Designing a nanobody against the Salvia thioesterase ATL3

The target sequence, from the chloroplastic-like acyl-acyl carrier protein thioesterase ATL3 of Salvia: MLNNSSTHISTQTAPLSFPAVPRRHAEQPPPLVRSCQRLPLRPMRSSASLAVNNRLTGGGKGMSWFYELEQEVREYELNQFGLVNHATYSNLCEYGTYKLLDKIGFDAYIKLAVSEVAIKYISPLKRKDKYVLKLRLYDYSTTRFFFEDQVLRLPDHKPVIWGTATLVLLDEKLRPSRLTPFMVSQFNKFLQTHTNN

The starting nanobody (VHH): QVQLVESGGGSVQPGESLRLSCQASGRTSGITGMAWYRQAPGKQRELVARISEGGHTKYGDSAWGRFTISRDNTRNTVYLQMTSLNVEDTAVYYCNGVVRRFSFFPRIREYWGRGTQVTVSS

Folding the sequences together gives this model.
């Protein structure tokens, strides 16, 4: 029998980590150019944001494309000015992260903690806006997952947010845990279904 | 709040089959995984099977090859098809559901049903 104390939902649960600086698509360039670690001759997207690509290409172990979810702004997501609240973007990224991990085939009971988040808020979403949430697991390490997230307004693909998040895989004692061979296998299988060539 | 209600338990003879159902109600939109556990008298609760929203499954050692978990996301219902039952499968079977949150400390919010008795006897 579950005891009554275990049925209680912790009220200190926090929303999903926000992504950091958005990946460039066409217009809204953030900032810094960093040198290419890239293979020569591999074409970048036309807008050429070297600063973003250096951090986000990983060692070739992750997604080079985005998992996409089309959504529409809900009334309960709006602040008093009719704009989407900052906290709502955290919830959207959390939702998208779990949808992506499920698509990859990771255990529904996976334990993750936020290690780092960086977010750039570029433009707002407002009532009835349609948007696409874009997420990719662009790299991983022994115990960590590295995500890039974007939100773009539809149909014009105007950038709304850009960011990154680092999540740490945990064991039952809440200590950093290593990715298992099964997890790596599932991710590699997922990557092969979306190869460019 | 999420409530989980199991059904389909009962008494059967060895070799027979049963299908358990667990229906989630309440604020179910946050449930990302569902599972069956069981607890036999005098033993610790053990995983039987679990399933993600996308249909990915994991089975406990005792269930491998004989039990199948499935999920109907539109009804927020998870099923356990049990075949080739034997006396050692006698237990209370519990439905479990999880909602996950990111935070500075990881949180998995779990919900448990009251359980349904399965008795296998000749």
């Amino acid at each position: 029998m579950l005891n009554n104390s275990s049925t209680h939902i912790s009220t200190q649960t926090a929303p999903l980590s926000f992504p950091a600086v958005p990946r460039r698509h066409a217009e809204q360039p953030p900032p810094l150019v960093r040198s290419c670690q890239r293979l020569p001759l591999r074409p970048m997207r036309s807008s050429a944001s070297l600063a973003v690509n250096n951090r986000l290409t990983g060692g070739g172990k992750g997604m080079s494309w985005f998992y996409e979810l089309e959504q529409e702004v809900r009334e309960y997501e709006l602040n008093q000015f009719g704009l989407v609240n900052h906290a709502t973007y955290s919830n959207l990224c959390e939702y998208g992260t779990y949808k992506l991990l499920d698509k990859i085939g990771f255990d529904a009971y996976i334990k993750l903690a936020v290690s780092e988040v960086a977010i750039k808020y570029i433009s707002p979403l407002k009532r009835k806006d349609k948007y696409v949430l874009k997420l990719r697991l662009y790299d991983y390490s022994t115990t960590r997952f590295f995500f890039e997230d974007q939100v773009l307004r539809l149909p014009d693909h105007k950038p709304v947010i850009w960011g990154t998040a680092t999540l740490v895989l945990l064991d039952e004692k809440l200590r950093p845990s290593r990715l298992t061979p099964f997890m790596v296998s599932q991710f590699n299988k997922f990557l092969q279904t979306h190869t460019n060539n | 709040q999420v409530q989980l209600v199991e059904s389909g338990g009962g008494s059967v003879q060895p070799g027979e089959s049963l299908r358990l159902s667990c229906q989630a109600s309440g604020r179910t939109s946050g449930i990302t995984g569902m599972a069956w556990y069981r607890q036999a008298p005098g033993k610790q609760r053990e995983l039987v099977a679990r399933i993600s929203e996308g249909g990915h499954t994991k089975y406990g050692d005792s269930a491998w090859g004989r039990f199948t978990i499935s999920r109907d996301n539109t009804r927020n219902t998870v099923y356990l098809q049990m075949t080739s039952l034997n006396v050692e499968d006698t237990a209370v079977y519990y439905c479990n559901g999880v909602v996950r949150r990111f935070s500075f400390f990881p949180r998995i919010r779990e919900y448990w049903g009251r359980g349904t008795q399965v008795t296998v006897s000749s």

The site centers on a target helix carrying E94, Y98, K99 and D102, and the following loop, G105 to I110. Binder residues A35, R50, N96 and V98 surround target Y109. The binder's CDR2 loop forms salt bridges with target K99 and D107, while R100 and F102 in CDR3 lie against target Y98. Numbering runs sequentially along each chain, without an antibody scheme.

All structures and binding effects here are computed, not measured, and may be mistaken. Each candidate makes mutations in the best binder so far, called the parent.

What does R107L, trading a CDR3 charge for a hydrophobic side chain, do?

Result: The modelled interface is essentially unchanged, and the parent stays. Neither arginine nor leucine makes a lasting contact with the target, so there appears to be little to lose or gain.

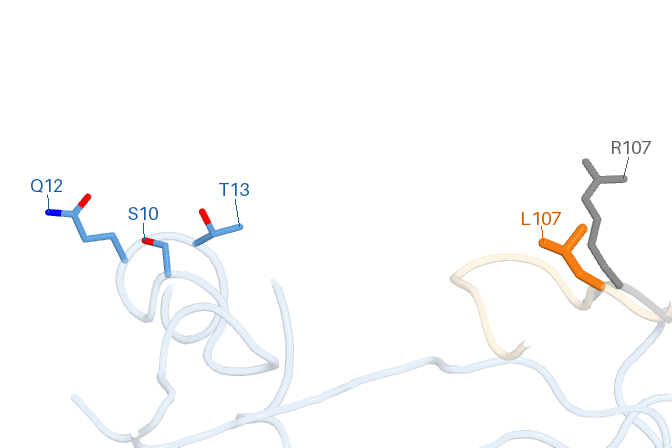
R107L, with the old side chain in gray, the new one in orange, and target S10, Q12 and T13 in blue. Each close-up shows one of several predicted models, with close polar atoms joined by dashes; some don't hold up in repeat predictions, and the text doesn't count them.

Does shortening another CDR3 arginine with R101S matter?

Result: The modelled interface holds level, and the mutation is not kept. The arginine only grazes target E94, and in a shifted pose the serine grazes E94 and L112. Opposite charges can be neighbors without forming a salt bridge.

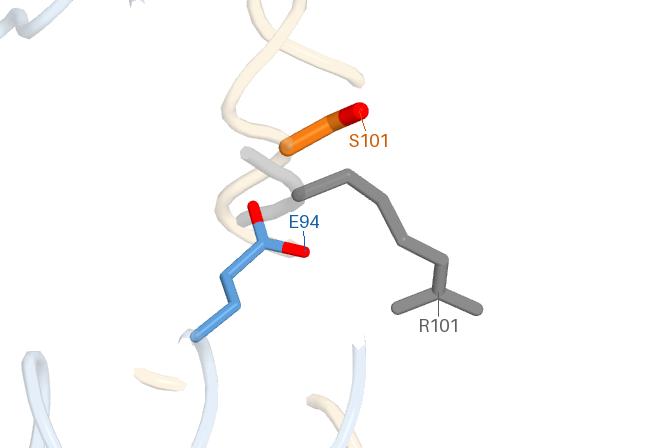
R101S beside target E94, with the old binder laid onto the new pose.

How does the binder respond to R50K/E53R in CDR2?

Result: The modelled interface deteriorates sharply, and the pair is dropped. In the parent, R50 pairs with target D107 and rests against Y109, while binder E53 pairs with target K99, despite lying near the like-charged D102. The candidate cannot be placed reliably. Lysine lacks arginine's flat guanidinium group, and arginine at 53 could repel K99, so either mutation may be responsible.

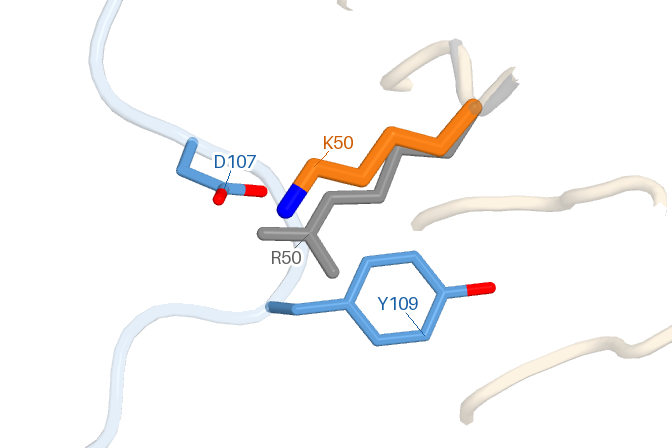
R50K near target D107 and Y109, with the candidate laid onto the parent's pose.

What follows from S52A/R100K, one mutation in CDR2 and one in CDR3?

Result: A large deterioration of the modelled interface leaves the parent in place. Binder S52 normally hydrogen bonds to target D102 and touches A108, while binder R100 bonds to the target backbone at A108 and I110. No dependable pose emerges for the candidate. Alanine has no hydroxyl and lysine is less able to span two backbone oxygens, so both are plausible causes.

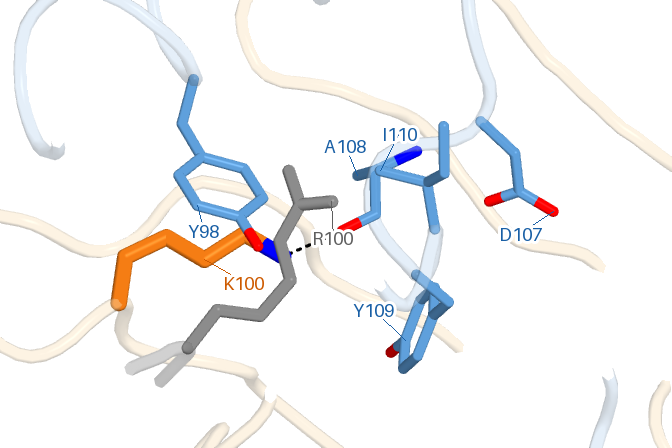
R100K among target Y98, D107, A108, Y109 and I110.

Does an aromatic ring, introduced by R107F, make a difference?

Result: The modelled interface fares about the same, so the parent stays. Like arginine and leucine, phenylalanine finds no stable partner here. The pose shifts and binder F102 leaves target L112, apparently at little cost.

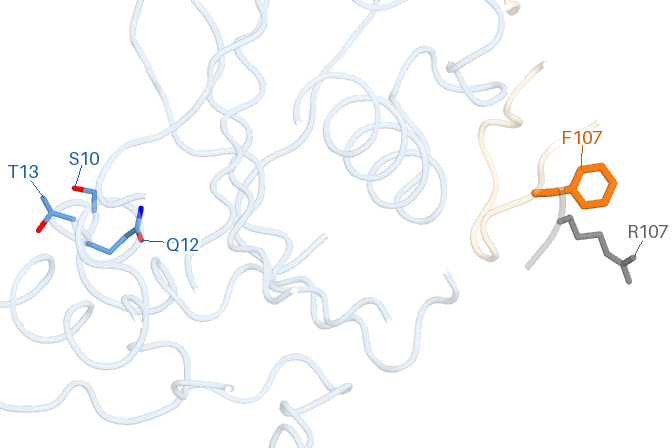
R107F with target S10, Q12 and T13.

What happens when V98L lengthens a CDR3 side chain by one carbon?

Result: The modelled interface improves greatly, and this candidate becomes the parent. Leucine lies against target Y109 as valine does, but the pose adjusts. Binder R100 gains a hydrogen bond to target Y98, and binder F102 and S103 meet target Y95 and Y76, respectively. F102 gives up its backbone bond to target E94 and its contacts with T97 and L112. The longer side chain probably fits the tyrosine better and reseats CDR3.

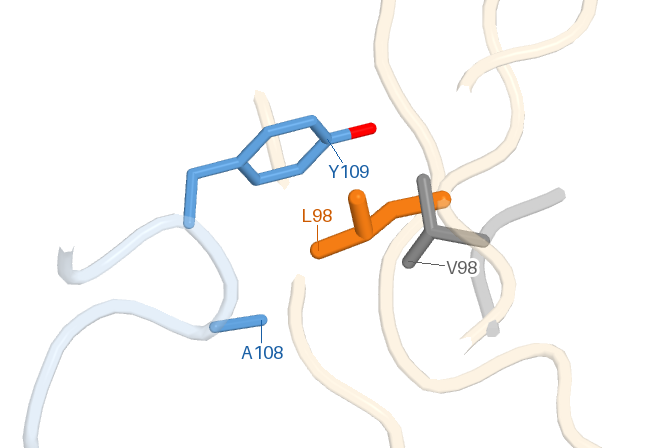
V98L beside target A108 and Y109.

With L98 in place, what is the effect of G33I/F105D?

Result: The modelled interface deteriorates severely, and neither mutation is kept. Binder G33 in CDR1 just brushes target A108 and Y109, and binder F105 has no consistent contact. The candidate's pose is uncertain. A branched isoleucine could crowd the target loop, though the new charge in CDR3 may also contribute.

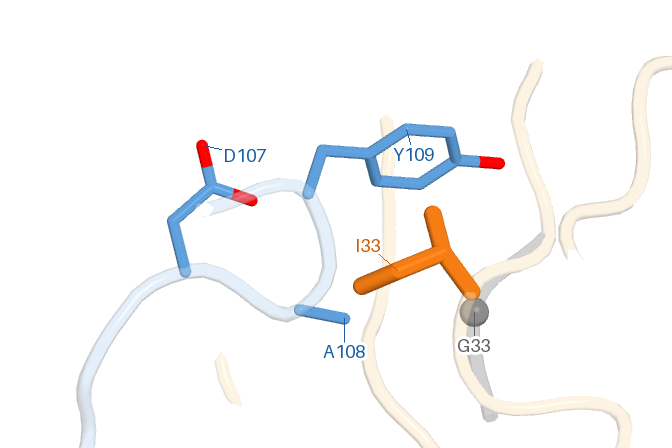
G33I near target D107, A108 and Y109, with the candidate laid onto the parent's pose.

What about adding a side chain at the base of CDR3 with G97L?

Result: There is no appreciable change in the modelled interface, and glycine stays. The pose shifts, but either residue only skims target Y109. Adjacent side chains in a strand point opposite ways, which may explain why binder position 97 engages this tyrosine less than its neighbors do.

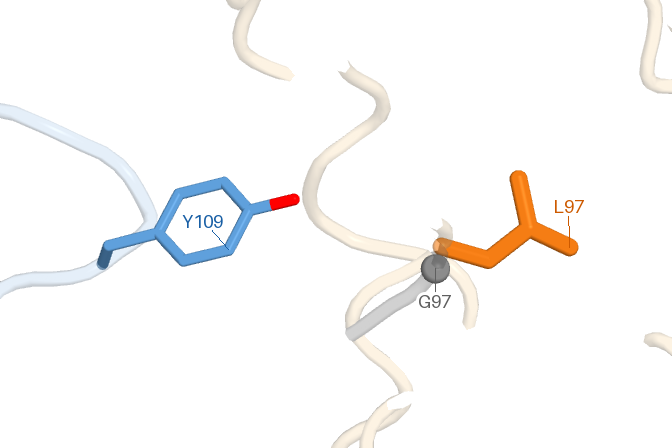
G97L beside target Y109.

How does replacing two arginines through R27L/R100N play out?

Result: The modelled interface deteriorates markedly, and the parent stands. Binder position 27 has no regular partner before or after. R100, however, hydrogen bonds to target Y98 and the backbone of A108 and I110, whereas asparagine merely brushes Y95. CDR3 rearranges, with F102 and S103 losing contacts as F104 and F105 find others. The shorter reach at 100 is the likelier cause, although it is not tested alone.

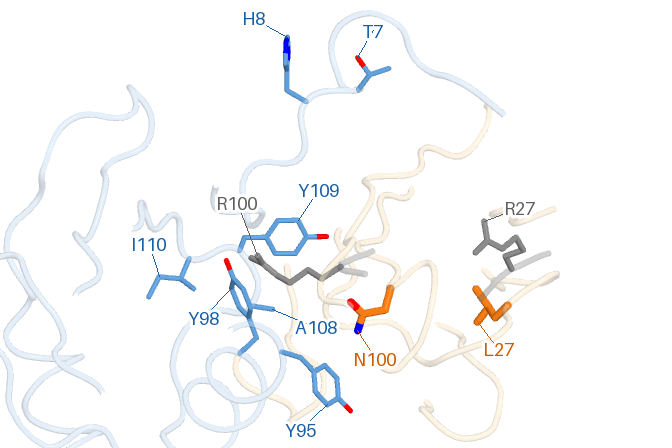
R27L/R100N with target residues including Y95, Y98, A108 and I110.

What does G33H/R100K do to this parent?

Result: The modelled interface deteriorates steeply, and the pair is discarded. No trustworthy pose shows what becomes of R100's hydrogen bonds or G33's light contact with target A108 and Y109. Both candidates containing R100K suffer, suggesting that charge alone is insufficient there, but histidine at 33 could also be too bulky.

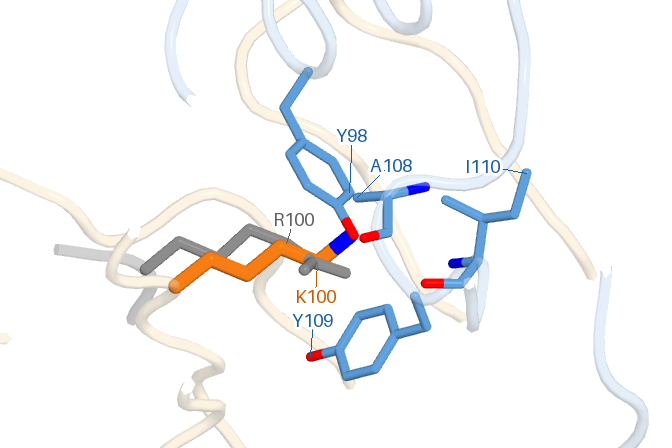
R100K near target Y98, A108, Y109 and I110, with the candidate laid onto the parent's pose.

What if K58S/R101T swaps two positive residues for small hydroxyl-bearing ones?

Result: The modelled interface deteriorates greatly, so the parent is retained. Binder position 58 lightly touches target D107 either way, and position 101 has no persistent contact. The pose shifts, but the contacts do not explain the loss.

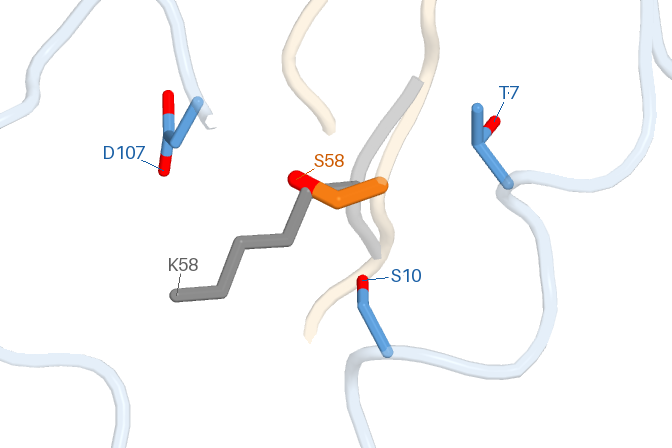
K58S with target T7, S10 and D107, the old binder laid onto the new pose.

How do two new tyrosines, S52Y/L98Y, affect the fit?

Result: The modelled interface deteriorates heavily, and both are dropped. Binder position 52 exchanges its hydrogen bond to target D102 for contact with G105, while the binder's new tyrosine at 98 meets target A108 and Y109. Polar contacts form elsewhere, but binder A35 and R50 leave Y109, and R50 loses its salt bridge to target D107. The added bulk seems to push the binder out of its seat.

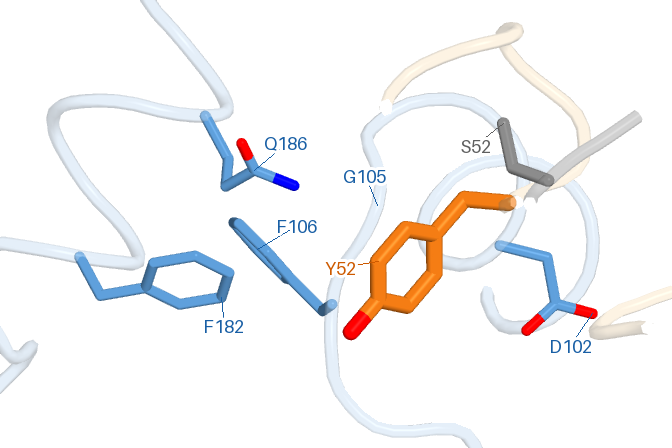
S52Y near target D102, G105, F106, F182 and Q186, with the old binder laid onto the new pose.

What comes of M34A/P106T, in CDR1 and CDR3?

Result: The modelled interface deteriorates, and the parent carries on. Binder position 34 remains in marginal contact with target Y109, while threonine loses the contact proline makes with target N91. The binder adopts a different pose, perhaps because removing a usually buried methionine or a rigid proline alters its loops.

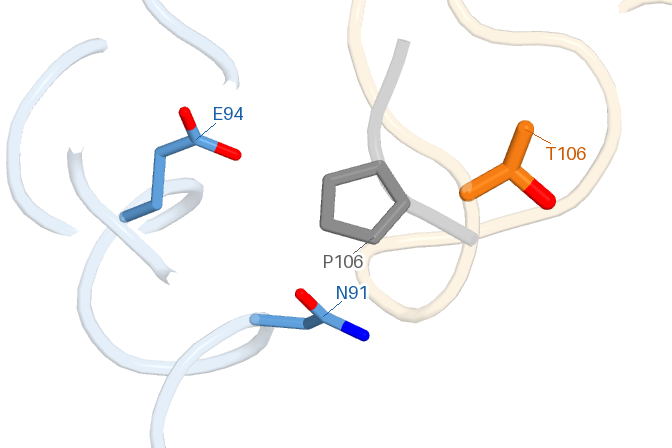
P106T beside target N91 and E94.

Where does N96H/R101N take the design?

Result: This pair makes the modelled interface deteriorate and is set aside. Histidine preserves asparagine's hydrogen bond to target Y109 and also presses against it, while binder position 101 stays disengaged. The pose shifts, yet these contacts offer no clear reason for the decline.

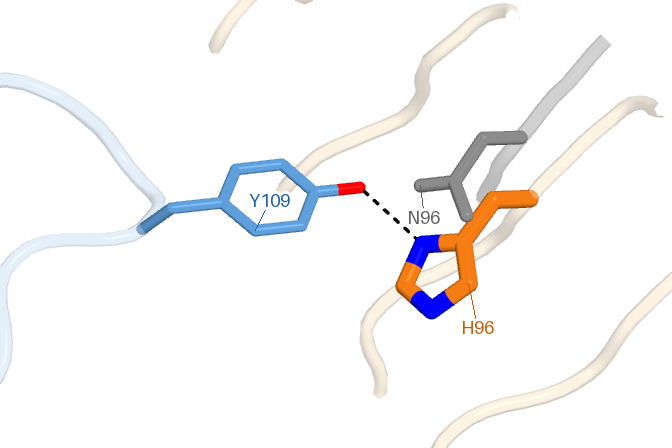
N96H beside target Y109.

What happens when P106V replaces the proline on its own?

Result: The modelled interface is about as good as before, and proline stays. Valine rests on target E94 instead of N91, and the backbone of binder F104 picks up a hydrogen bond to N91. Proline itself therefore seems dispensable, although this does not settle which half of M34A/P106T is costly.

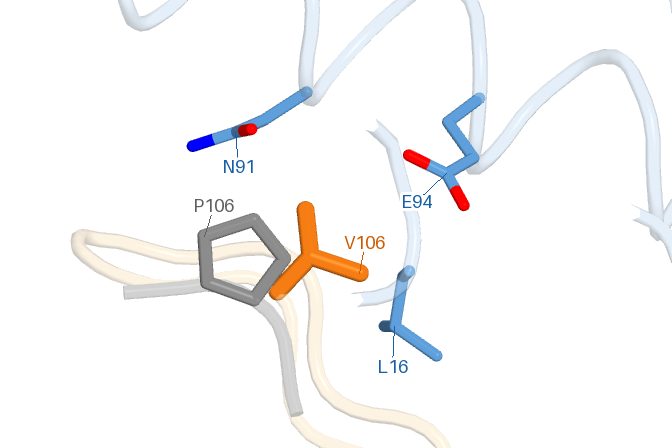
P106V with target L16, N91 and E94.

How does S29D/K58Y, adding an acid to CDR1 and a ring to CDR2, fare?

Result: The modelled interface improves, and both mutations enter the parent. Binder position 29 has no steady partner in either form. Where lysine only grazes target D107, tyrosine hydrogen bonds to the target backbone at G105 and D107 and nestles against F106, D107 and F182. As the pose shifts, binder S52 loses its contact with target A108. The ring and hydroxyl plausibly suit this mix of aromatic surface and exposed backbone, though a contribution from S29D cannot be excluded.

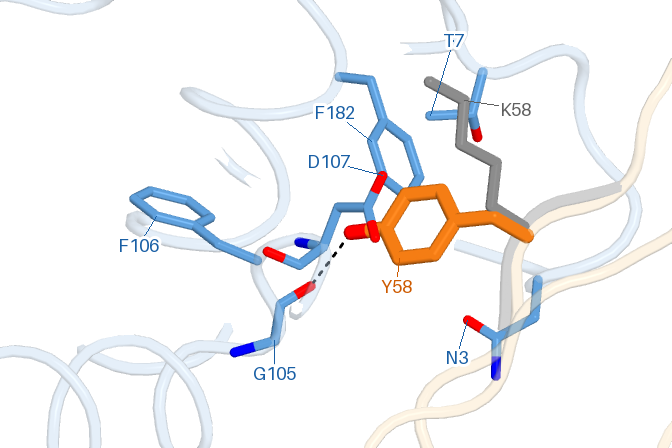
K58Y near target G105, F106, D107 and F182, with the old binder laid onto the new pose.

The best design carries S29D/K58Y/V98L, and its confidently modelled interface is greatly improved over the start. Its sequence is: QVQLVESGGGSVQPGESLRLSCQASGRTDGITGMAWYRQAPGKQRELVARISEGGHTYYGDSAWGRFTISRDNTRNTVYLQMTSLNVEDTAVYYCNGLVRRFSFFPRIREYWGRGTQVTVSS

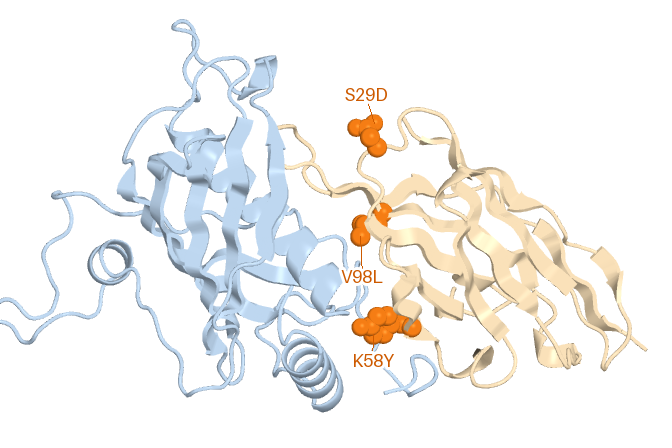
The final complex, with the target in pale blue, the binder in pale orange, and the S29D/K58Y/V98L side chains as orange spheres.

For this target, the predictions favor a binder that encloses target Y109 with A35, R50, N96 and a medium-sized hydrophobic residue at 98, where leucine outperforms valine. They also favor side chains that both cover aromatic surface and hydrogen bond to the target loop's backbone, as binder R100 and Y58 do. In CDR2, the preferred design keeps R50 opposite target D107, E53 opposite target K99, and a small hydroxyl at 52 for target D102. In CDR3, aromatic F102 covers the target helix, while S103 and F104 reach target Y76.

The predictions discourage combinations that add bulk at binder 33, put large rings at 52 and 98, disturb the CDR2 salt bridges or replace R100, although all that evidence comes from paired mutations. The single substitutions tried at binder 97, 101, 106 and 107 change little, but such tolerance may depend on the pose, since R107 ends up bonding to target N91 and E94.